The starting design is an antibody Fv modelled against a mostly helical face of a DUF4351 domain-containing protein from Desulfurococcaceae.

Target sequence: MRKLLTEYRLYFDKNGVLNSEGRKLLEEMLRFLIYEHPEYKPLASKTRKEPTLSNVIKLAEVFMSLEEVEELLSQNF

Starting design: VH: EVQLLQSGAELVRPGALVKLSCKASGFTSNIKGFHWVKQRPEQGLEWFGWIIPVPGLAIYDPKFQGKASITADTSSNTAYLQLSSLTSEDTAVYYCAGVDPNFVGMAYWGQGTSVTVSS VL: DVLMTQTPLSLPVSLGDQASISCRSSQSLLQPNGINYLEWYLQKPGQSPKLLIYKASNRFSGVPDRFSGSGSGTDFTLKISRVEAEDLGVYYCFQRSQVHSTFGGGTKLEIK

Co-folded model of the target and the binder:
Amino acid sequence: MRKLLTEYRLYFDKNGVLNSEGRKLLEEMLRFLIYEHPEYKPLASKTRKEPTLSNVIKLAEVFMSLEEVEELLSQNF
Amino acid sequence: EVQLLQSGAELVRPGALVKLSCKASGFTSNIKGFHWVKQRPEQGLEWFGWIIPVPGLAIYDPKFQGKASITADTSSNTAYLQLSSLTSEDTAVYYCAGVDPNFVGMAYWGQGTSVTVSS
Amino acid sequence: DVLMTQTPLSLPVSLGDQASISCRSSQSLLQPNGINYLEWYLQKPGQSPKLLIYKASNRFSGVPDRFSGSGSGTDFTLKISRVEAEDLGVYYCFQRSQVHSTFGGGTKLEIK
């Protein structure tokens, strides 16, 4: 999750949708999430179908605060 | 001291397009993102959307998806709100607000830009 | 999306009174780190909004100590211990716990 947010340019297109590399990372993360927390299957399904920044952030909020998400997105190095 | 200066008032016709600007000055590295907030005459505040200048992607309230485009220019520390297909429902004051460096909230507010849509 | 409901819509007071404004969210604002990202803003007539309270209970810089925020989860309160003329205006709660942030409908603090 952190890598998707800190390296946004590598994983999202100009429309804020995950590219193929970003979808690969998403799938790895979803396998772990669903195993530990099967109650998030609906959110996982929606994110697969619509891999937008908003849906990725909703997924990230399972493990981190929106403040942490905002901090990761605003990093510049 | 961070200051947000918004572009001037707009009087436009229905169906027109307008682009509003919000320029940050002072310690501009202190701004972690820009929010846009709409206020119709004698109405409450409505959150419109948010952008982080880098990587330059915006998140919108679903109600405004397709109506608005939020962009930023990192070289000038300026955020933009473009409104399309204007109707009387778009007549409002539009505020930009900047998030402080510690992410505590919208600490910096522009003066607002009045947009009037009249036939 | 999270619906934010403020009560009352209008709060007439005399100067020096205690005032209390309620904000209720349709979903819990409590985040995994134990923080509620709820904020309070004041908009005085003809002015831009100003941040008063962040993270439910912390006063922003320069905010007088007569303002206090409390609450957790879905129920939040802003209190003003002794209302002064400069406190008049419209108060908004605002949630930043969810990716799509939302304002409450506002509470107008006005003189009786």

Numbering runs sequentially along each chain. CDR-H2 lies over a largely hydrophobic patch that includes target Tyr8, Leu53 and Leu73, while CDR-L1 follows target Phe63 to Glu67. Heavy-chain Phe103 rests against target Glu67, Glu70 and Glu71, and light-chain Lys55 and Arg96 form salt bridges to Glu67 and Glu70, respectively.

Every structure and effect described here is computed, and none is measured. Each mutant is built from and compared with the incumbent, the best design so far.

The first mutant combines heavy-chain G33I with light-chain P32V. Gly33 has no steady contact, and Pro32 touches target Phe63 and Met64. The predicted consequence for complex formation is a gain, and both mutations are kept. Ile33 reaches target Glu70, while heavy-chain Trp50 moves from that glutamate to target Ile57. Val32 retains only Met64. Filling the space beside the glycine may help, but neither mutation is tested alone.

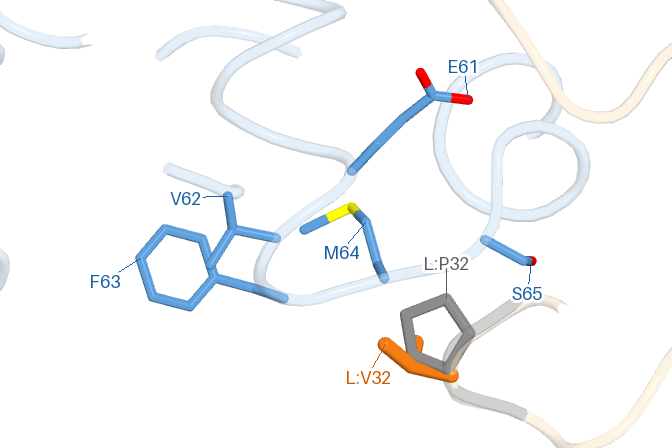
Light-chain P32V, with the old side chain in gray, the new one in orange and target Glu61 to Ser65 in blue. Dashes in these pictures mark polar contacts in a single prediction; the description keeps to bonds found in a majority of the models.

Heavy-chain I52Y and light-chain S97Y introduce tyrosines where Ile52 meets target Leu73 and Ser74 and where Ser97 grazes target Glu61 and Leu66. Predicted affinity, with the incumbent as reference, decreases sharply. The binder can no longer be placed reliably, perhaps because one or both rings are too bulky.

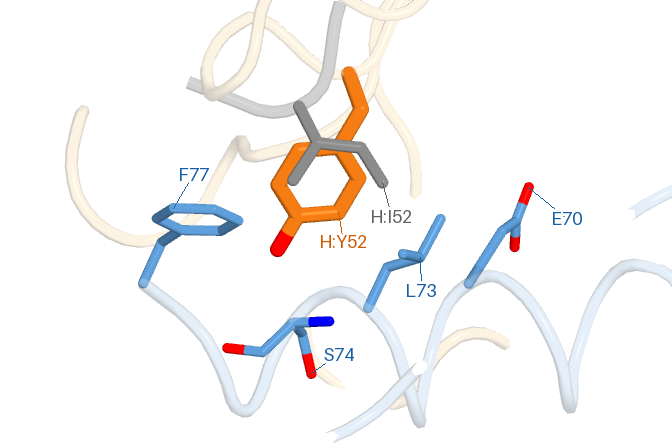
Heavy-chain I52Y beside target Glu70, Leu73, Ser74 and Phe77.

Heavy-chain L57I alters a leucine lying against target Tyr8 and Leu53. Modelled binding surpasses that of the incumbent, and the mutation is carried forward. Ile57 keeps Tyr8 and trades Leu53 for target Leu73, while the backbone of heavy-chain Pro55 gains a hydrogen bond to target Arg9. Branching closer to the backbone may seat this loop better on the hydrophobic patch.

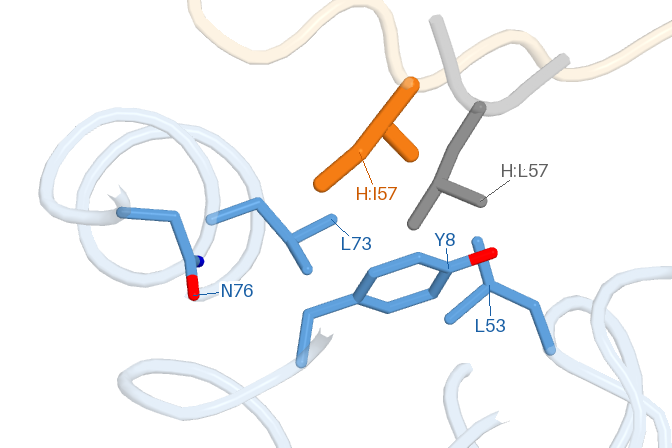
Heavy-chain L57I among target Tyr8, Leu53, Leu73 and Asn76.

Heavy-chain I57K comes with light-chain N33Y. Ile57 touches target Tyr8 and Leu73, and Asn33 only brushes target Ser65. Under this pair, expected affinity goes down steeply, and no dependable binding arrangement emerges. A charge on the hydrophobic patch is a plausible cause, though the tyrosine may contribute.

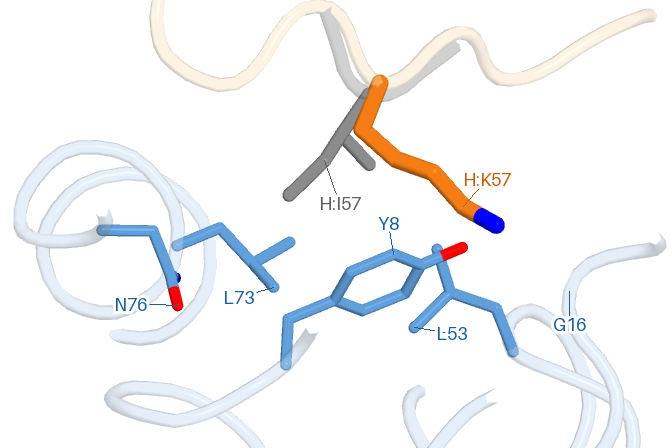
Heavy-chain I57K, laid onto the earlier design's pose, near target Tyr8, Leu53 and Leu73.

Heavy-chain P55V is paired with light-chain V99I. Pro55 touches target Asn76 besides its backbone bond to Arg9, and Val99 sits on target Ile57 and Lys58. The computed result for complex formation is a loss. Val55 meets target Tyr8 and Leu73, which heavy-chain Ile57 gives up, and Ile99 adds target Ser54. Displacing that heavy-chain isoleucine may cost more than the new packing returns.

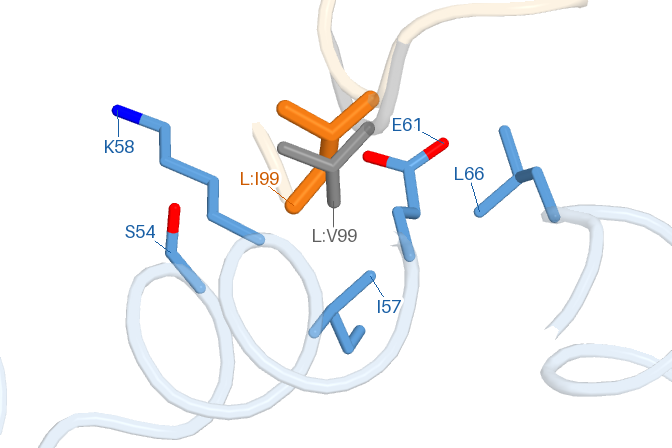
Light-chain V99I with target Ser54, Ile57, Lys58 and Glu61.

Light-chain N33D puts an acid in place of the amide that skims target Ser65. Predicted affinity is roughly maintained, and the incumbent stays. Asp33 hydrogen-bonds to Ser65, but the bond may only repay the cost of taking water away from a charged group.

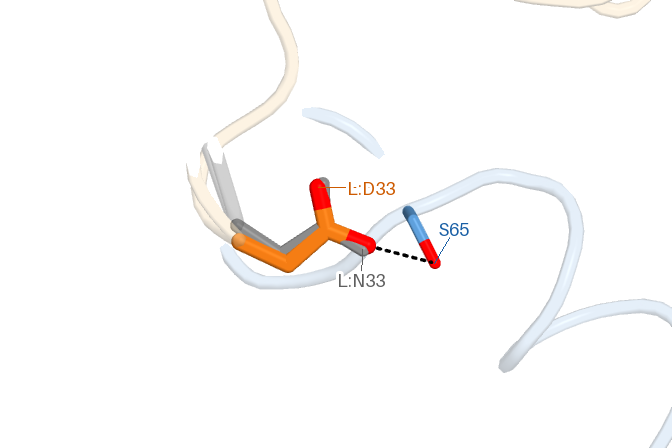
Light-chain N33D next to target Ser65.

Heavy-chain I59G removes a side chain resting on target Leu53, and light-chain H100Q replaces one that grazes target Ser54. Modelled binding trails far behind the incumbent's. Neither new residue holds a steady contact, and the binder shifts, losing the hydrogen bond to target Arg9. Position 59 may be a hydrophobic anchor, although this mutant does not isolate it.

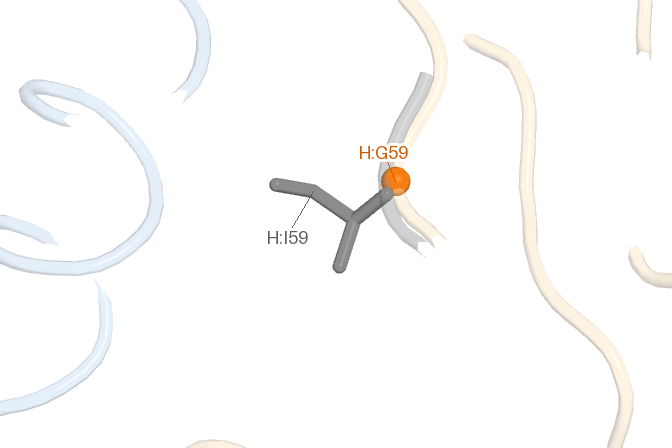
Heavy-chain I59G, with the old binder laid onto the new pose.

Heavy-chain I59L and P101S change the residue on target Leu53 and a CDR-H3 proline with no lasting contact. Expected affinity goes up, and this mutant becomes the incumbent. Leu59 still touches Leu53, and Ser101 stays unengaged. Target Glu67 gains a salt bridge from light-chain Arg96 and loses its hydrogen bond with light-chain Tyr37. That exchange may be favorable, and either mutation could be behind it.

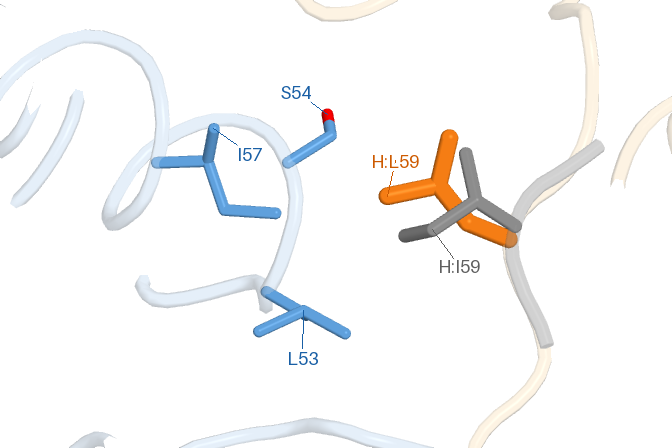
Heavy-chain I59L beside target Leu53, Ser54 and Ile57.

Heavy-chain I52V trims a carbon from the side chain against target Leu73 and Ser74. The predicted effect on complex formation is a loss. Val52 keeps the same partners, so the contacts offer no explanation, though the smaller residue may fill the space less snugly.

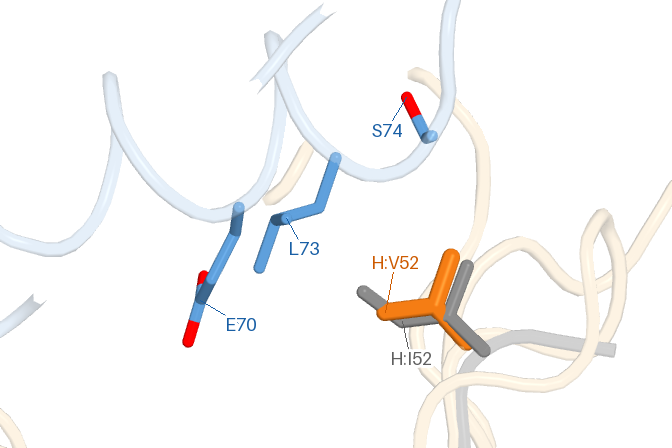
Heavy-chain I52V with target Glu70, Leu73 and Ser74.

Heavy-chain I33L and I57L replace Ile33, on target Glu70, and Ile57, on target Tyr8 and Leu73. Relative to the incumbent, computed affinity decreases greatly. Both leucines keep those partners, while target Glu67 swaps its salt bridge with light-chain Arg96 for a hydrogen bond with light-chain Tyr37. Since the swaps preserve size, side-chain shape probably matters at one or both sites.

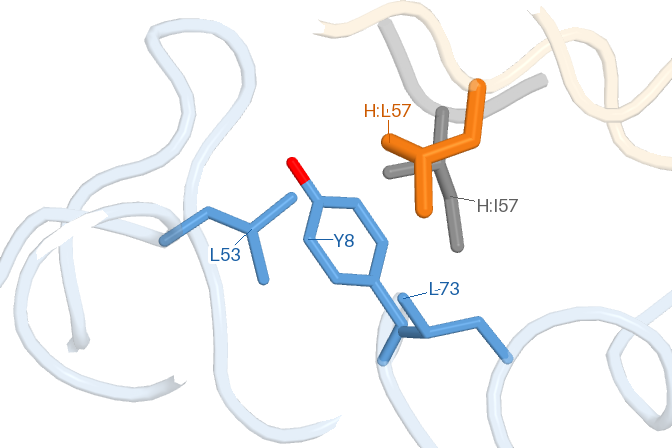
Heavy-chain I57L near target Tyr8, Leu53 and Leu73.

Heavy-chain I52L accompanies light-chain Q31T. Ile52 contacts target Leu73 and Ser74, while Gln31 lies on target Ser65 and hydrogen-bonds to the backbone of target Leu66. Predicted binding falls far short of the incumbent's, and the binder's position becomes uncertain. Threonine may be too short for the backbone bond, or leucine may fit poorly.

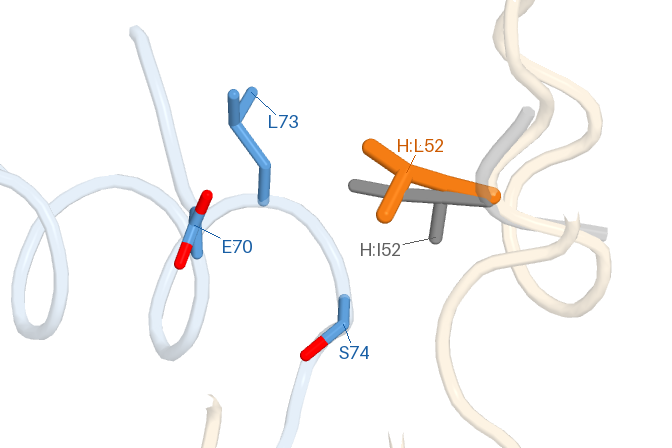
Heavy-chain I52L alongside target Glu70, Leu73 and Ser74.

Heavy-chain F103A and light-chain V99Q replace the ring spanning target Glu67, Glu70 and Glu71 and the valine on target Ile57 and Lys58. Modelled affinity goes down sharply. Ala103 scarcely reaches Glu67, and Gln99 exchanges the valine's packing for a backbone hydrogen bond to target Glu61. Light-chain Gln31 also loses its bond to target Leu66. Lost nonpolar packing at either mutated site is a likely cause.

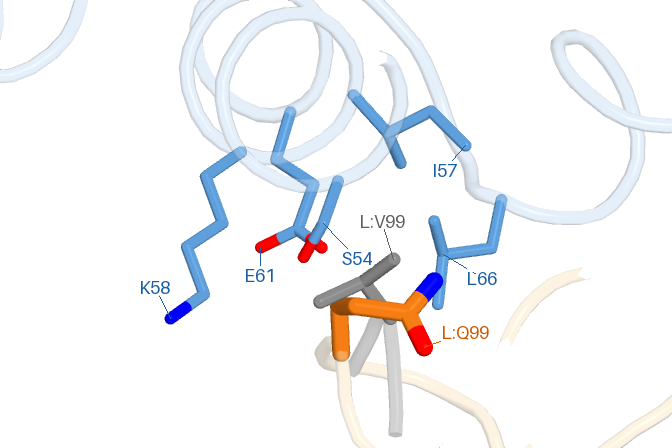
Light-chain V99Q among target Ser54, Ile57, Lys58 and Glu61.

Light-chain N33D and H100R place charges at positions in slight contact with target Ser65 and Ser54, respectively. The expected consequence for complex formation is a large loss. Neither new residue engages the target steadily, and light-chain Arg96 loses its bridge to target Glu67. N33D alone makes little difference on an earlier incumbent, which points to Arg100 or the combination.

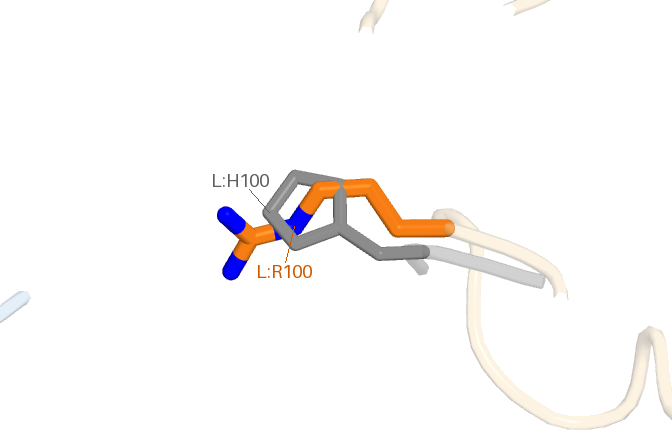
Light-chain H100R, with the old binder superimposed on the new pose.

Heavy-chain I57L, now alone, changes the isoleucine against target Tyr8 and Leu73. Predicted affinity decreases greatly from the incumbent's. Leu57 touches the same residues, so the contacts do not explain the drop. The result agrees with the earlier preference for isoleucine here, and suggests that this mutation could account for the loss seen when it is paired with I33L.

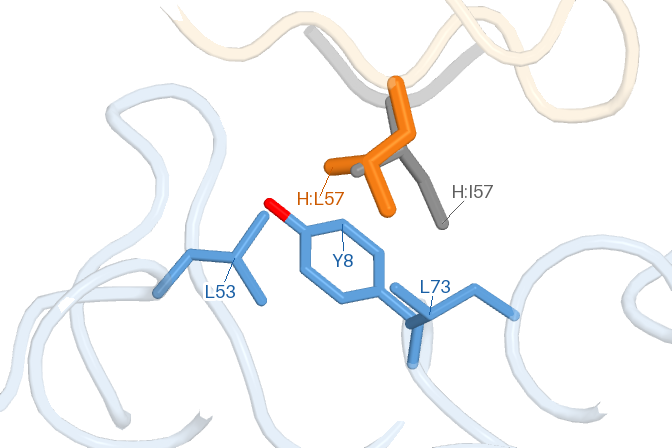
Heavy-chain I57L with target Tyr8, Leu53 and Leu73.

Heavy-chain P55V joins light-chain Y37V. Pro55 now just grazes target Leu73, and Tyr37 lies against target Ser65 and Glu67. Computed binding trails the incumbent's by a wide margin, with no trustworthy placement of the binder. Losing the proline's rigidity, the tyrosine's reach or both may be responsible.

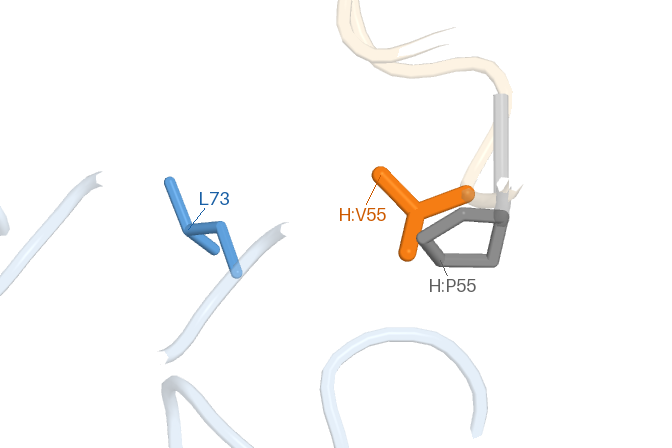
Heavy-chain P55V, laid onto the earlier design's pose, beside target Leu73.

Light-chain Y37S removes the ring that meets target Ser65 and Glu67. Under this mutation, expected affinity goes down. Ser37 makes no lasting contact, and light-chain Arg96 touches target Leu66 but loses its bridge to Glu67. The tyrosine probably supplies packing and helps position that glutamate.

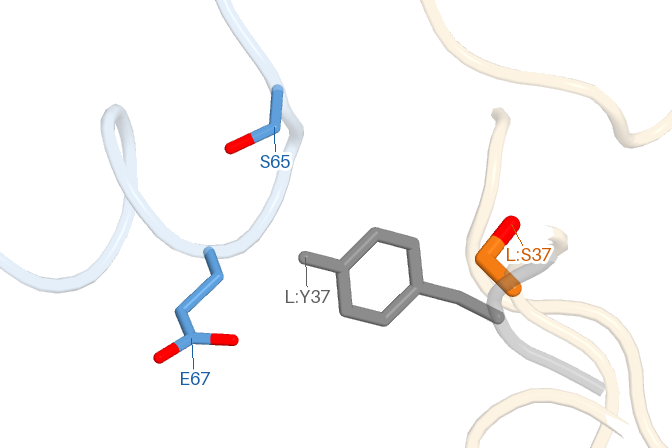
Light-chain Y37S near target Ser65 and Glu67.

Heavy-chain K32S is combined with light-chain Q31S. Lys32 has no steady partner, whereas Gln31 touches target Ser65 and bonds to the backbone of target Leu66. The modelled outcome for complex formation is a large loss. Ser31 keeps Ser65 but not the hydrogen bond, and the bridge from light-chain Arg96 to target Glu67 disappears. Serine's short reach is a plausible cause, as is removing a positive charge near an acidic surface.

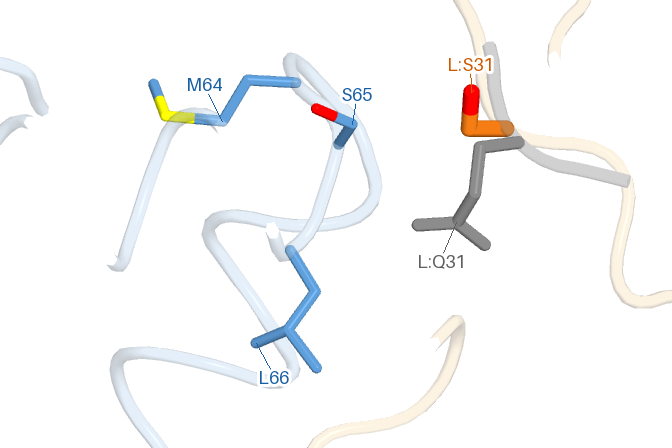
Light-chain Q31S beside target Met64, Ser65 and Leu66.

The best design overall carries heavy-chain G33I, L57I, I59L and P101S with light-chain P32V. It is predicted to bind far better than the starting design, and its interface is modelled with moderate confidence.

Final design: VH: EVQLLQSGAELVRPGALVKLSCKASGFTSNIKIFHWVKQRPEQGLEWFGWIIPVPGIALYDPKFQGKASITADTSSNTAYLQLSSLTSEDTAVYYCAGVDSNFVGMAYWGQGTSVTVSS VL: DVLMTQTPLSLPVSLGDQASISCRSSQSLLQVNGINYLEWYLQKPGQSPKLLIYKASNRFSGVPDRFSGSGSGTDFTLKISRVEAEDLGVYYCFQRSQVHSTFGGGTKLEIK

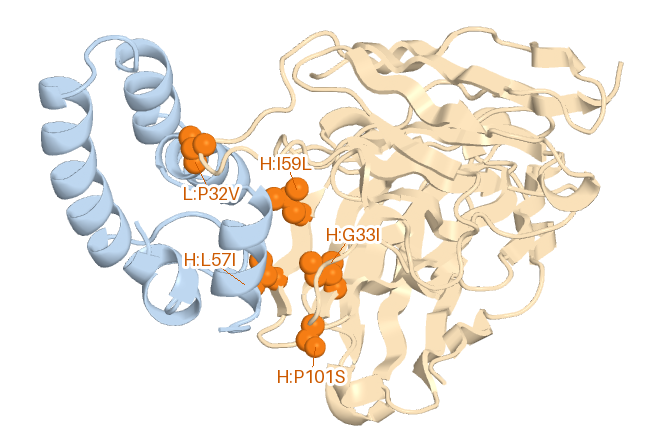
The whole final complex, with the target in pale blue, the binder in pale orange and the side chains that differ from the start as orange spheres.

The predictions favor aliphatic side chains of a particular shape over target Tyr8, Leu53 and Leu73. Single mutations support isoleucine over leucine at heavy-chain 57 and over valine at heavy-chain 52. Heavy-chain Ile33, Leu59 and Ser101 and light-chain Val32 are supported only as members of pairs.

Around target Glu67, Glu70 and Glu71, the favored design combines aromatic packing from heavy-chain Phe103 and light-chain Tyr37 with positive charge from light-chain Lys55 and Arg96, though only Tyr37 is tested alone. It also keeps light-chain Gln31, long enough to bond to the backbone of target Leu66, and a compact nonpolar light-chain Val99 on target Ile57 and Lys58.

The predictions argue against shrinking heavy-chain Ile52 or light-chain Tyr37. Less directly, paired mutations warn against a ring at heavy-chain 52, a charge at 57, replacing Pro55, or cutting back the side chains at 59 and 103. On the light chain, they warn against shortening Gln31 or placing arginine at 100.